# A minibinder on the helical face of chorismate mutase

The surface of chorismate mutase covered by this binder is formed mainly by two helical stretches. A small hydrophobic patch sits beside a long, polar strip rich in acidic side chains, and the 64-residue minibinder lay across both with its four β-strands. The structures and binding effects described here were all computed, not measured.

Target sequence: MFVRAVRGATTVENNDALEIIDETRNLLEEMIKKNEIKQDDVASVVFTVTKELNAAFPAVAARQIGWTDVALMCMSEIDVPGSLEKCIRVLIHINTEKKNSEIQNVYLKGAKILRPDLAAES

Starting binder: GGEKERYFETVEESELSKEVKARLEKAVAEAKDNWVRVKFEEDGIRSVLWYKIDEKKYVLLYAK

Predicted starting complex, target first:
């Protein structure tokens, strides 16, 4: 059993509570599917949003899927000029038998530019 | 302010309108995953219905 981390990111078009929660849940569902995550194996989840996204806490999405006993924290992302805007990032810490090389990070929509392997391919 | 679940609720199939049920049935037929989303607006309230196919669990997400 190892402690591993799964990273995910997505973007939204609007600072809208419904959109933020819905797209965060969509990202979480993809992260859960790709990594076979079980609720009892989740140690914590950290969410960040870019500064302009303040209509809702993205952690509501985790509660929507039933992760009411999981430690959750929402934060504002560092406001670096020129960085990706309207972005929601998620970091899930899990207990797993998977090695780091078997963890599948998930990048959706505009956040696909954050994939290191895609950037390195050029 | 106190209510932690102000954005969503678990619902039963009988609570869904006929139109939403029809759209859900089509989404399920086309689904690639064990869940589907139906975005709709009724009575001025924008909503997303999340449905877990294997669990037959309906969660209605909305913003006031």
């Amino acid at each position: 059993m190892f402690v591993r981390a799964v990273r995910g990111a997505t973007t939204v078009e609007n600072n809208d509570a419904l959109e933020i929660i819905d797209e965060t849940r969509n990202l979480l569902e993809e992260m859960i599917k790709k990594n076979e995550i079980k609720q009892d194996d989740v140690a914590s989840v950290v969410f960040t949003v870019t500064k302009e996204l303040n209509a809702a806490f993205p952690a509501v999405a985790a509660r929507q899927i039933g992760w009411t006993d999981v430690a959750l924290m929402c934060m504002s992302e560092i406001d670096v000029p020129g960085s990706l805007e309207k972005c929601i990032r998620v970091l899930i810490h899990i207990n797993t038998e998977k090695k780091n090389s078997e963890i599948q990070n998930v990048y959706l929509k505009g956040a696909k530019i954050l994939r290191p392997d895609l950037a390195a391919e050029s | 302010g106190g209510e932690k679940e102000r954005y969503f609720e678990t619902v039963e199939e009988s609570e869904l309108s006929k139109e939403v049920k029809a759209r859900l049935e089509k989404a399920v037929a086309e689904a690639k995953d064990n869940w589907v989303r139906v975005k709709f607006e009724e009575d001025g309230i924008r909503s997303v219905l999340w449905y877990k196919i294997d669990e037959k669990k309906y969660v209605l997400l909305y913003a006031k």

At the start, binder Tyr7, Phe8, Val48 and Leu61 covered the patch around target Leu18, Ile21 and Val60. Binder Trp35 and Trp50 lay along the polar strip, while Arg37, Lys39, Arg46 and Lys52 paired with the target's carboxylates. Each change was made to the binder in the working design, meaning the best so far, and judged against it.

## Design 1: p.Lys52Asn and p.Leu61Asn

Together, p.Lys52Asn and p.Leu61Asn gave a predicted loss. On strand 3, Lys52 had formed a salt bridge with target Glu29, whereas Asn52 found no lasting partner. On strand 4, Leu61 had rested against target Leu18, Ile21 and Asp22, and Asn61 traded that packing for a hydrogen bond to target Gln64. Binder Tyr7 also left target Val60. An amide is probably poor cover for a hydrophobic patch, but either change could have been responsible.

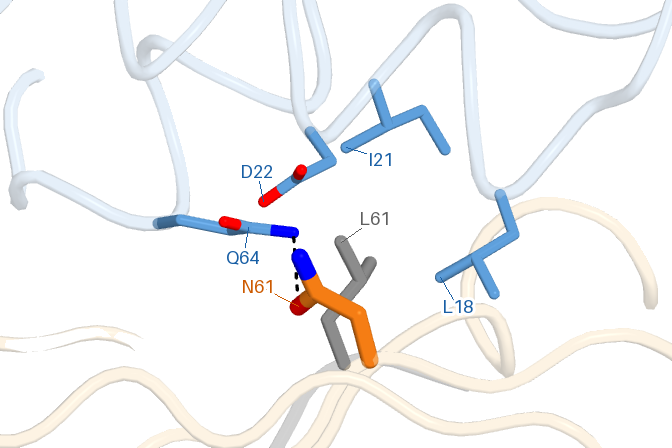
The p.Leu61Asn change, with the old side chain in gray, the new one in orange, and target Leu18, Ile21, Asp22 and Gln64 in blue. Here and below, any dashes link polar atoms that lie close in one sampled model; the text counts only contacts that most of the models share.

## Design 2: p.Phe8Ser

The change p.Phe8Ser caused a large predicted loss. Phe8, on strand 1, had lain against target Val60, Arg63 and Gln64, and with serine there the binder could not be placed reliably. The starting interface seems to have depended on that ring, whose nonpolar surface a small hydroxyl side chain cannot supply.

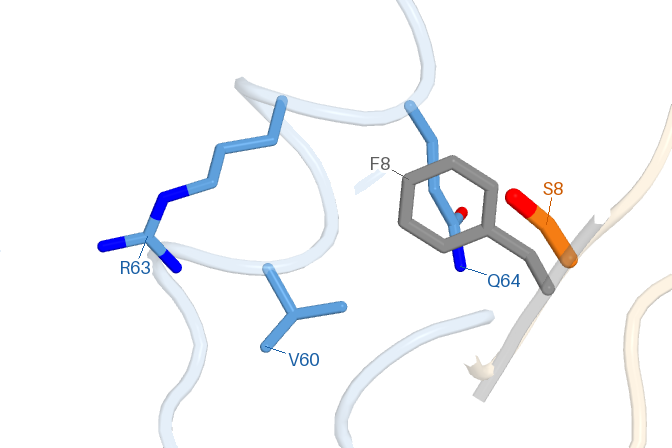
The p.Phe8Ser change beside target Val60, Arg63 and Gln64.

## Design 3: p.Phe8His

With p.Phe8His, the predicted loss was also large. No dependable complex emerged, so there were no new contacts to inspect. Histidine keeps a flat ring but is smaller and more polar, which suggests that a ring alone could not replace phenylalanine against target Val60 in this setting. The starting binder remained the working design.

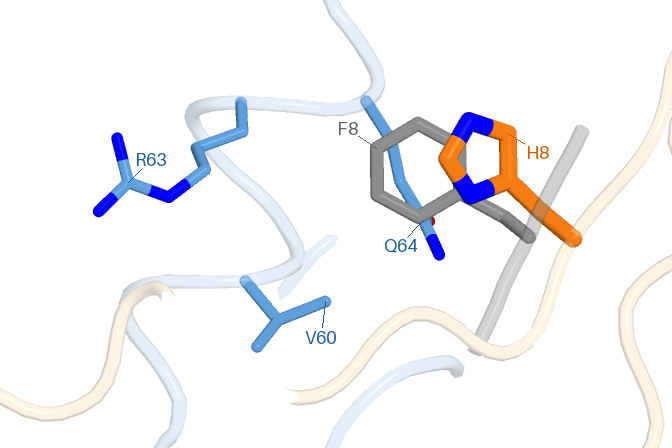
The p.Phe8His change with target Val60, Arg63 and Gln64.

## Design 4: p.Arg6Leu and p.Lys52Phe

Combining p.Arg6Leu and p.Lys52Phe produced a predicted gain, and both were carried forward. Arg6, on strand 1, had made no persistent contact, but Leu6 settled against target Ala17, Leu18 and Ile21. Phe52 gave up the lysine's salt bridge and only grazed target Arg25 and Glu29.

Other contacts shifted too. Binder Tyr7 left target Ile21, and both Tyr7 and Phe8 left target Val60. Binder Trp35 gained a hydrogen bond to target Asn26 and packing against Glu30, while binder Lys39 came near the similarly charged target Lys109. Leucine on the hydrophobic patch is a plausible source of the gain, although it was not tested alone.

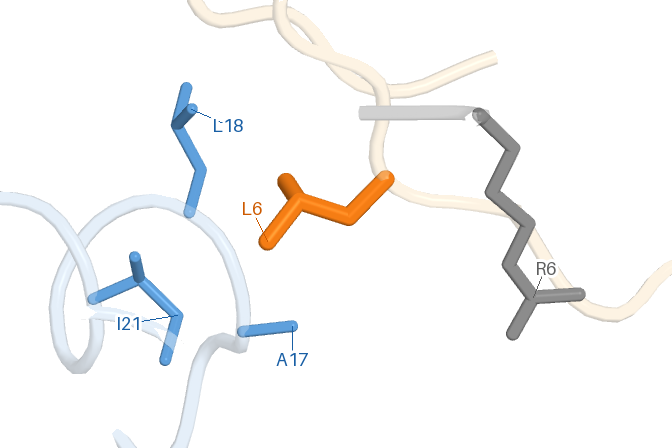
The p.Arg6Leu change near target Ala17, Leu18 and Ile21, with the old binder superposed on the new pose.

## Design 5: p.Asp33Asn and p.Phe52Tyr

A predicted gain followed p.Asp33Asn and p.Phe52Tyr, and this became the working design. The binder's loop residue Asp33 had formed a salt bridge with target Lys33 but also sat near the negative charge of target Glu30. Neutral Asn33 hydrogen-bonded to both. Tyr52, with its added hydroxyl, hydrogen-bonded to target Arg25 and Glu29 and leaned on the latter. Relief of repulsion and better polar pairing may each have helped.

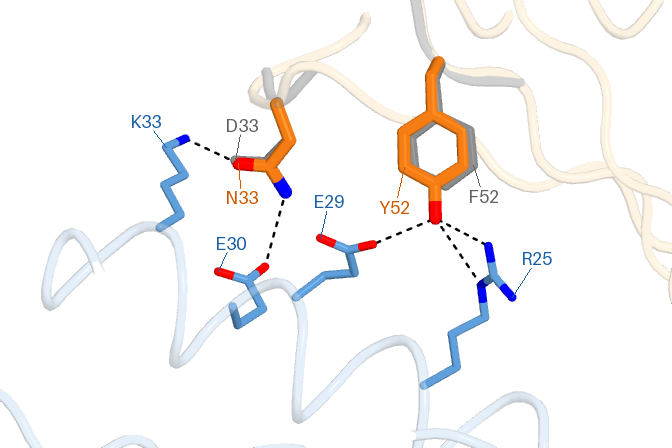
The p.Asp33Asn and p.Phe52Tyr changes with target Arg25, Glu29, Glu30 and Lys33.

## Design 6: p.Leu6Met

Predicted binding was essentially unchanged by p.Leu6Met, so leucine stayed. In the working design Leu6 touched target Ala17 and Ile21. Met6 reached Leu18 as well, and binder Leu61 picked up target Arg25. The extra contact brought no clear benefit, perhaps because either hydrophobic side chain covered the patch adequately.

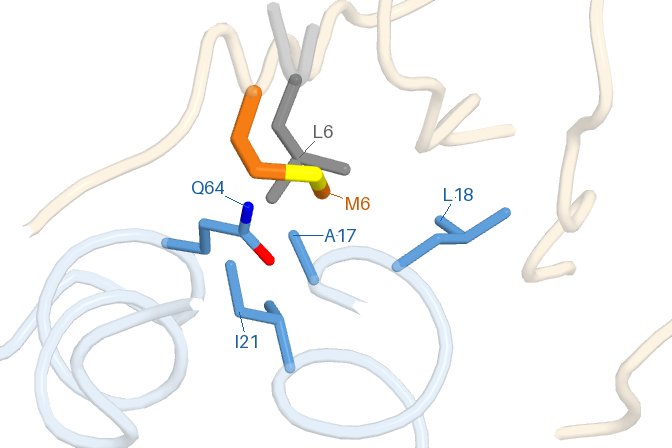
The p.Leu6Met change among target Ala17, Leu18, Ile21 and Gln64.

## Design 7: p.Phe8Ser

Made in the current working design, p.Phe8Ser gave a predicted gain and was kept. By now Phe8 lay only against target Gln64, and Ser8 did the same, so the contacts do not explain the improvement. They do suggest why the large loss of design 2 did not recur: the ring had already left target Val60, and binder Leu6 may have taken over the anchoring of strand 1. The effect of this change depended on the surrounding sequence.

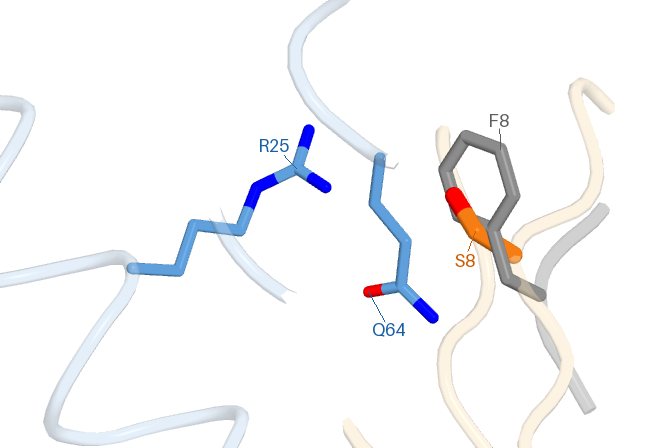
The p.Phe8Ser change with target Arg25 and Gln64.

## Design 8: p.Tyr7Gln and p.Arg37His

The pair p.Tyr7Gln and p.Arg37His led to a predicted loss. Binder position 7 only brushed target Gln64 before and after. On strand 2, Arg37 had lain against target Asp22 and Asn26 and formed salt bridges with Asp22 and Glu23. His37 still touched Asn26 but offered the acids only a hydrogen bond to Asp22. Binder Lys39 also lost its bridge to target Glu23, although binder Leu6 gained target Leu18. Weaker charge pairing is the likelier cause, though the changes were not separated.

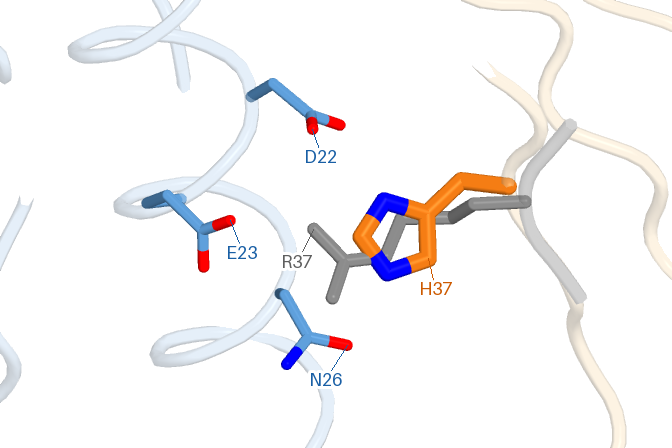
The p.Arg37His change facing target Asp22, Glu23 and Asn26.

## Design 9: p.Lys39Arg

The change p.Lys39Arg was predicted to be neutral and was not kept. Lys39, on strand 2, had paired with target Glu23. Arg39 paired with Asp22 as well but lay near target Lys109, so the added attraction and repulsion may have cancelled.

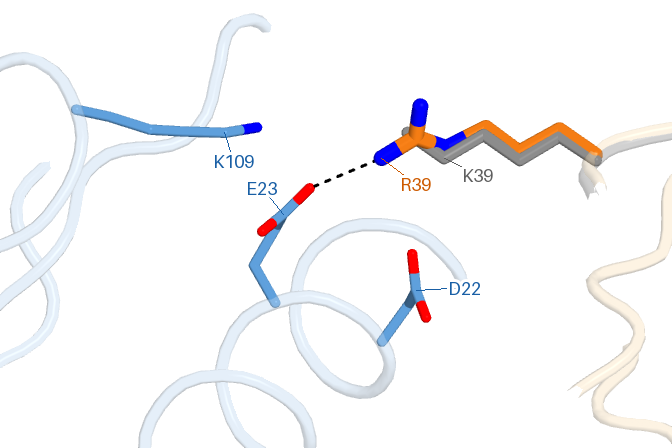
The p.Lys39Arg change with target Asp22, Glu23 and Lys109.

## Design 10: p.Arg37Gln and p.Trp50Gln

Introducing p.Arg37Gln and p.Trp50Gln brought a large predicted loss, and the binder's placement became uncertain. Trp50, on strand 3, had hydrogen-bonded to target Asp22 and spread its ring over Arg25, Asn26 and Glu29. Glutamine has neither that broad surface nor the charge of binder Arg37, so the pair probably stripped the centre of the interface of both packing and salt bridges.

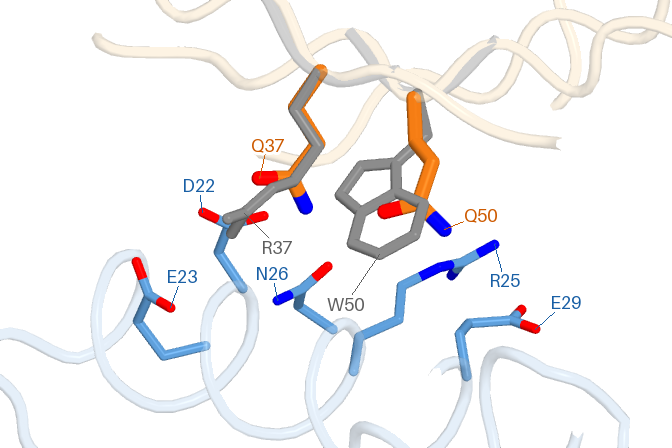
The p.Trp50Gln and p.Arg37Gln variant superposed on the earlier design's pose, with target Asp22, Glu23, Arg25, Asn26 and Glu29.

## Design 11: p.Trp35Lys and p.Ser47Lys

For p.Trp35Lys with p.Ser47Lys, the result was a predicted loss. Trp35, on strand 2, had hydrogen-bonded to target Asn26 and covered Glu29, Glu30 and Lys33. Lys35 instead formed salt bridges with those glutamates, while binder position 47 skimmed target Leu18 as before. Binder Asn33 lost its bond to target Glu30, and binder Lys39 its bridge to target Glu23. The new charge pairs apparently did not make up for the indole, though Lys47 may have contributed to the loss.

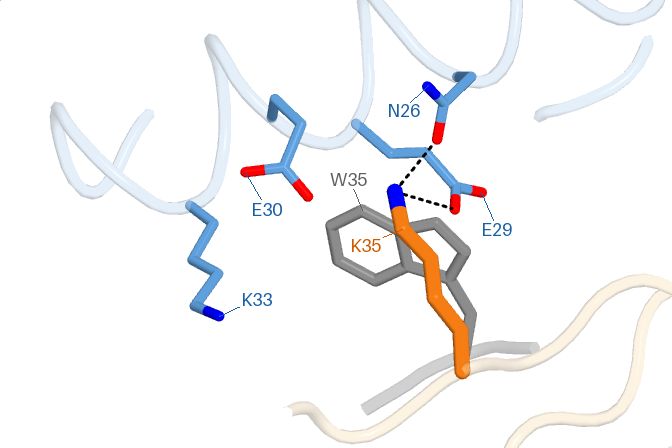
The p.Trp35Lys change over target Asn26, Glu29, Glu30 and Lys33.

## Design 12: p.Arg37Asn and p.Trp50Asp

The changes p.Arg37Asn and p.Trp50Asp gave a large predicted loss. Asn37 replaced the arginine's salt bridges and packing with a hydrogen bond to target Asp22. Asp50 paired with target Arg25 but put a negative charge beside Asp22, where tryptophan had donated a hydrogen bond. Nearby, binder Trp35 left target Glu29 and met Leu108, and binder Tyr52 replaced it as a hydrogen-bond partner of target Asn26. Lost packing and poorer charge matching probably both mattered.

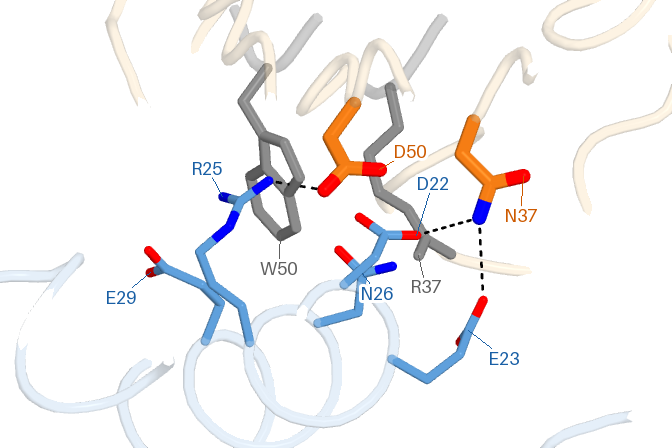
The p.Trp50Asp and p.Arg37Asn changes with target Asp22, Glu23, Arg25, Asn26 and Glu29.

## Design 13: p.Leu6Ile and p.Arg37Lys

Pairing p.Leu6Ile with p.Arg37Lys resulted in a predicted loss. Leu6 had by now been touching target Ala17, Ile21 and Val60; Ile6 exchanged Val60 for Leu18 and added a backbone hydrogen bond to target Gln64. Lys37 kept the salt bridges to target Asp22 and Glu23 but hydrogen-bonded to Asn26 instead of lying against it, and binder Trp35 lost its own bond to that residue. With charge and hydrophobicity preserved, side-chain shape at either position may have made the difference.

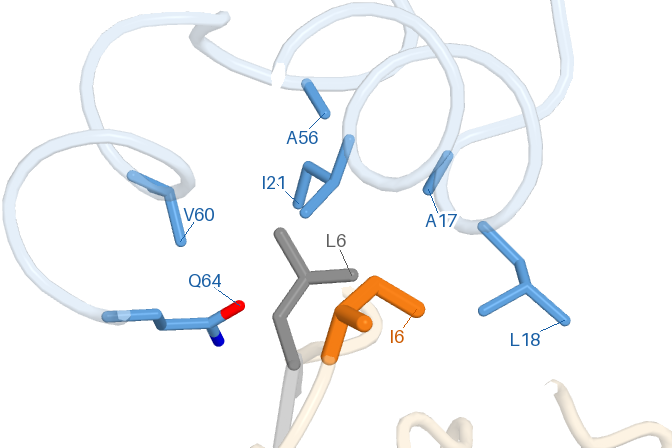
The p.Leu6Ile change with target Ala17, Leu18, Ile21, Ala56, Val60 and Gln64.

## Design 14: p.Ser8Glu and p.Asn33Ser

Together, p.Ser8Glu and p.Asn33Ser left predicted binding about level, and neither was kept. Glu8 stayed against target Gln64 and added a salt bridge to target Arg25. The shorter Ser33 held the hydrogen bond to target Lys33 but not to Glu30. These effects may have offset each other, or both may have been small.

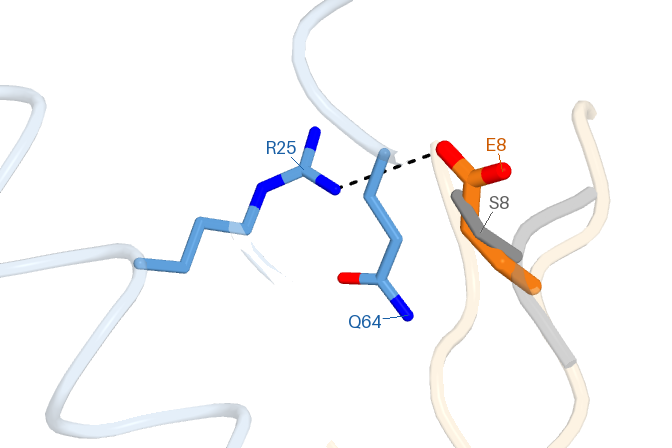
The p.Ser8Glu change beside target Arg25 and Gln64.

## Design 15: p.Arg46Tyr and p.Val48Arg

With p.Arg46Tyr and p.Val48Arg, both on strand 3, came a large predicted loss and no trustworthy model of the complex. Arg46 had formed a salt bridge with target Asp16, and Val48 had fitted against target Leu18 and Asp22. Tyrosine cannot make that bridge, and a long, charged arginine may not fit where valine sat. Either could have disrupted this end of the interface.

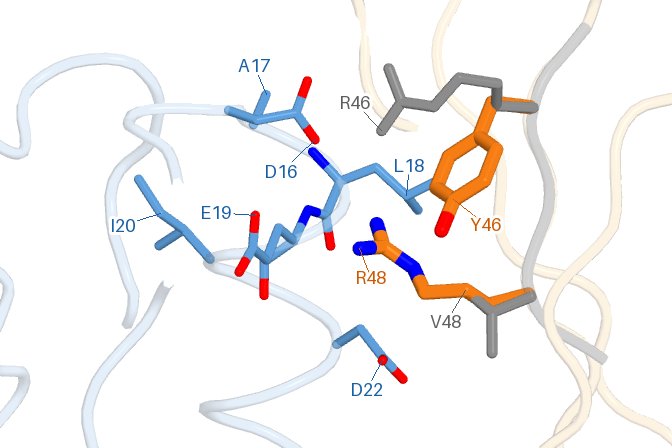
The p.Val48Arg and p.Arg46Tyr variant superposed on the earlier design's pose, with target residues including Asp16, Leu18 and Asp22.

## Design 16: p.Trp35Tyr

On its own, p.Trp35Tyr produced a predicted loss. Tyr35 preserved the hydrogen bond to target Asn26 and the packing against Glu29, but no longer covered target Glu30 or Lys33. As design 11 had suggested, the breadth of the indole seems to matter here.

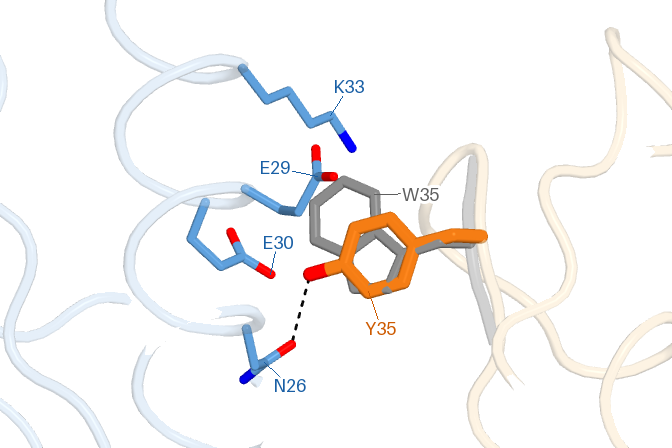
The p.Trp35Tyr change with target Asn26, Glu29, Glu30 and Lys33.

## Design 17: p.Arg37Asn

The single change p.Arg37Asn caused a large predicted loss. Asn37 hydrogen-bonded to target Asn26 but gave up the arginine's packing and its salt bridges to target Asp22 and Glu23. Binder Trp35 also lost its bond to target Asn26. This design isolated position 37, and it suggests that a long, positive side chain is needed to engage those acids.

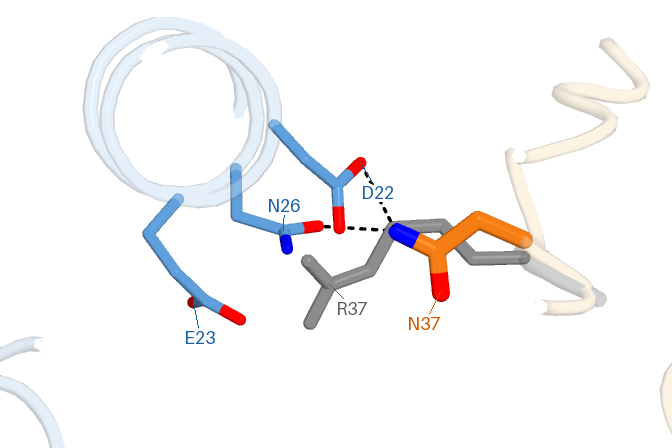
The p.Arg37Asn change facing target Asp22, Glu23 and Asn26.

## Design 18: p.Val20Leu

The change p.Val20Leu made no appreciable predicted difference and was not kept. Position 20 lies in the binder's first helix, and neither side chain had a lasting contact with the target, which probably explains the indifference.

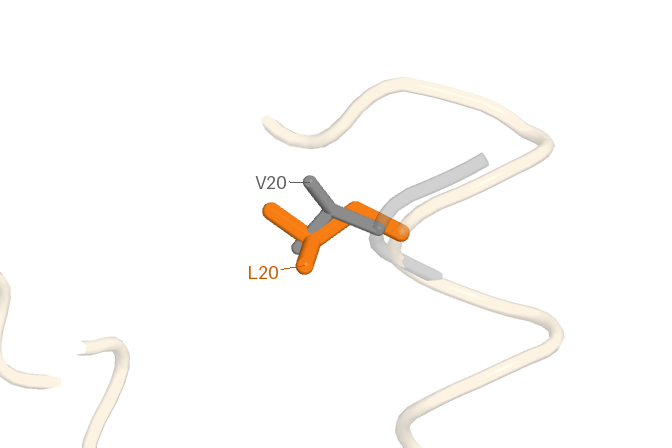
The p.Val20Leu change, with no target residue near enough to be drawn.

## What this target wants from a binder

The best overall was design 7, which differed from the start by p.Arg6Leu, p.Phe8Ser, p.Asp33Asn and p.Lys52Tyr. It showed a large predicted gain over the starting binder, and its interface was modelled with confidence.

Final binder: GGEKELYSETVEESELSKEVKARLEKAVAEAKNNWVRVKFEEDGIRSVLWYYIDEKKYVLLYAK

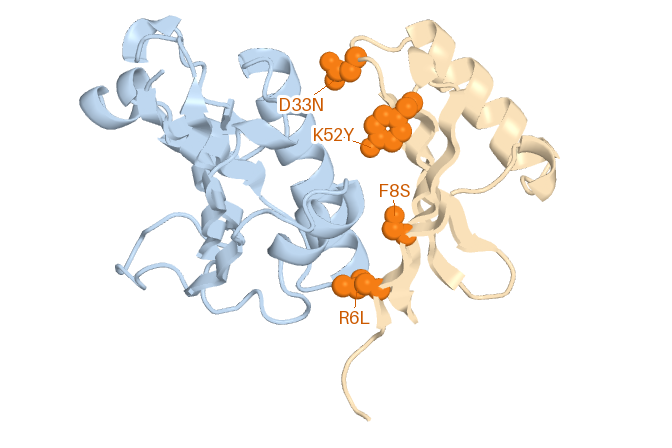
The whole final complex, with the target in pale blue, the binder in pale orange and the side chains that differ from the start as orange spheres.

Along the polar strip, the predictions favor an arginine at binder position 37, facing target Asp22 and Glu23, and broad rings that can donate hydrogen bonds, namely binder Trp35 and Trp50. Single changes support Arg37 and Trp35, whereas Trp50 was only changed together with Arg37. Toward target Glu29, Glu30 and Lys33, they favor neutral hydrogen-bonding groups, as in the binder's Asn33 and Tyr52.

At the hydrophobic patch, they favor leucine or methionine at binder position 6. Paired changes also argue for keeping binder Val48 and Leu61 nonpolar and Arg46 opposite target Asp16. Binder position 39 accepted lysine or arginine, while position 8 depended on context, preferring phenylalanine at the start and serine once positions 6, 33 and 52 had changed.

The predictions disfavor shortening or neutralizing binder Arg37, shrinking the tryptophans, and placing an acid next to target Asp22. Although this surface is acidic, no design that traded a tryptophan's packing for a salt bridge was predicted to bind as well as the working design.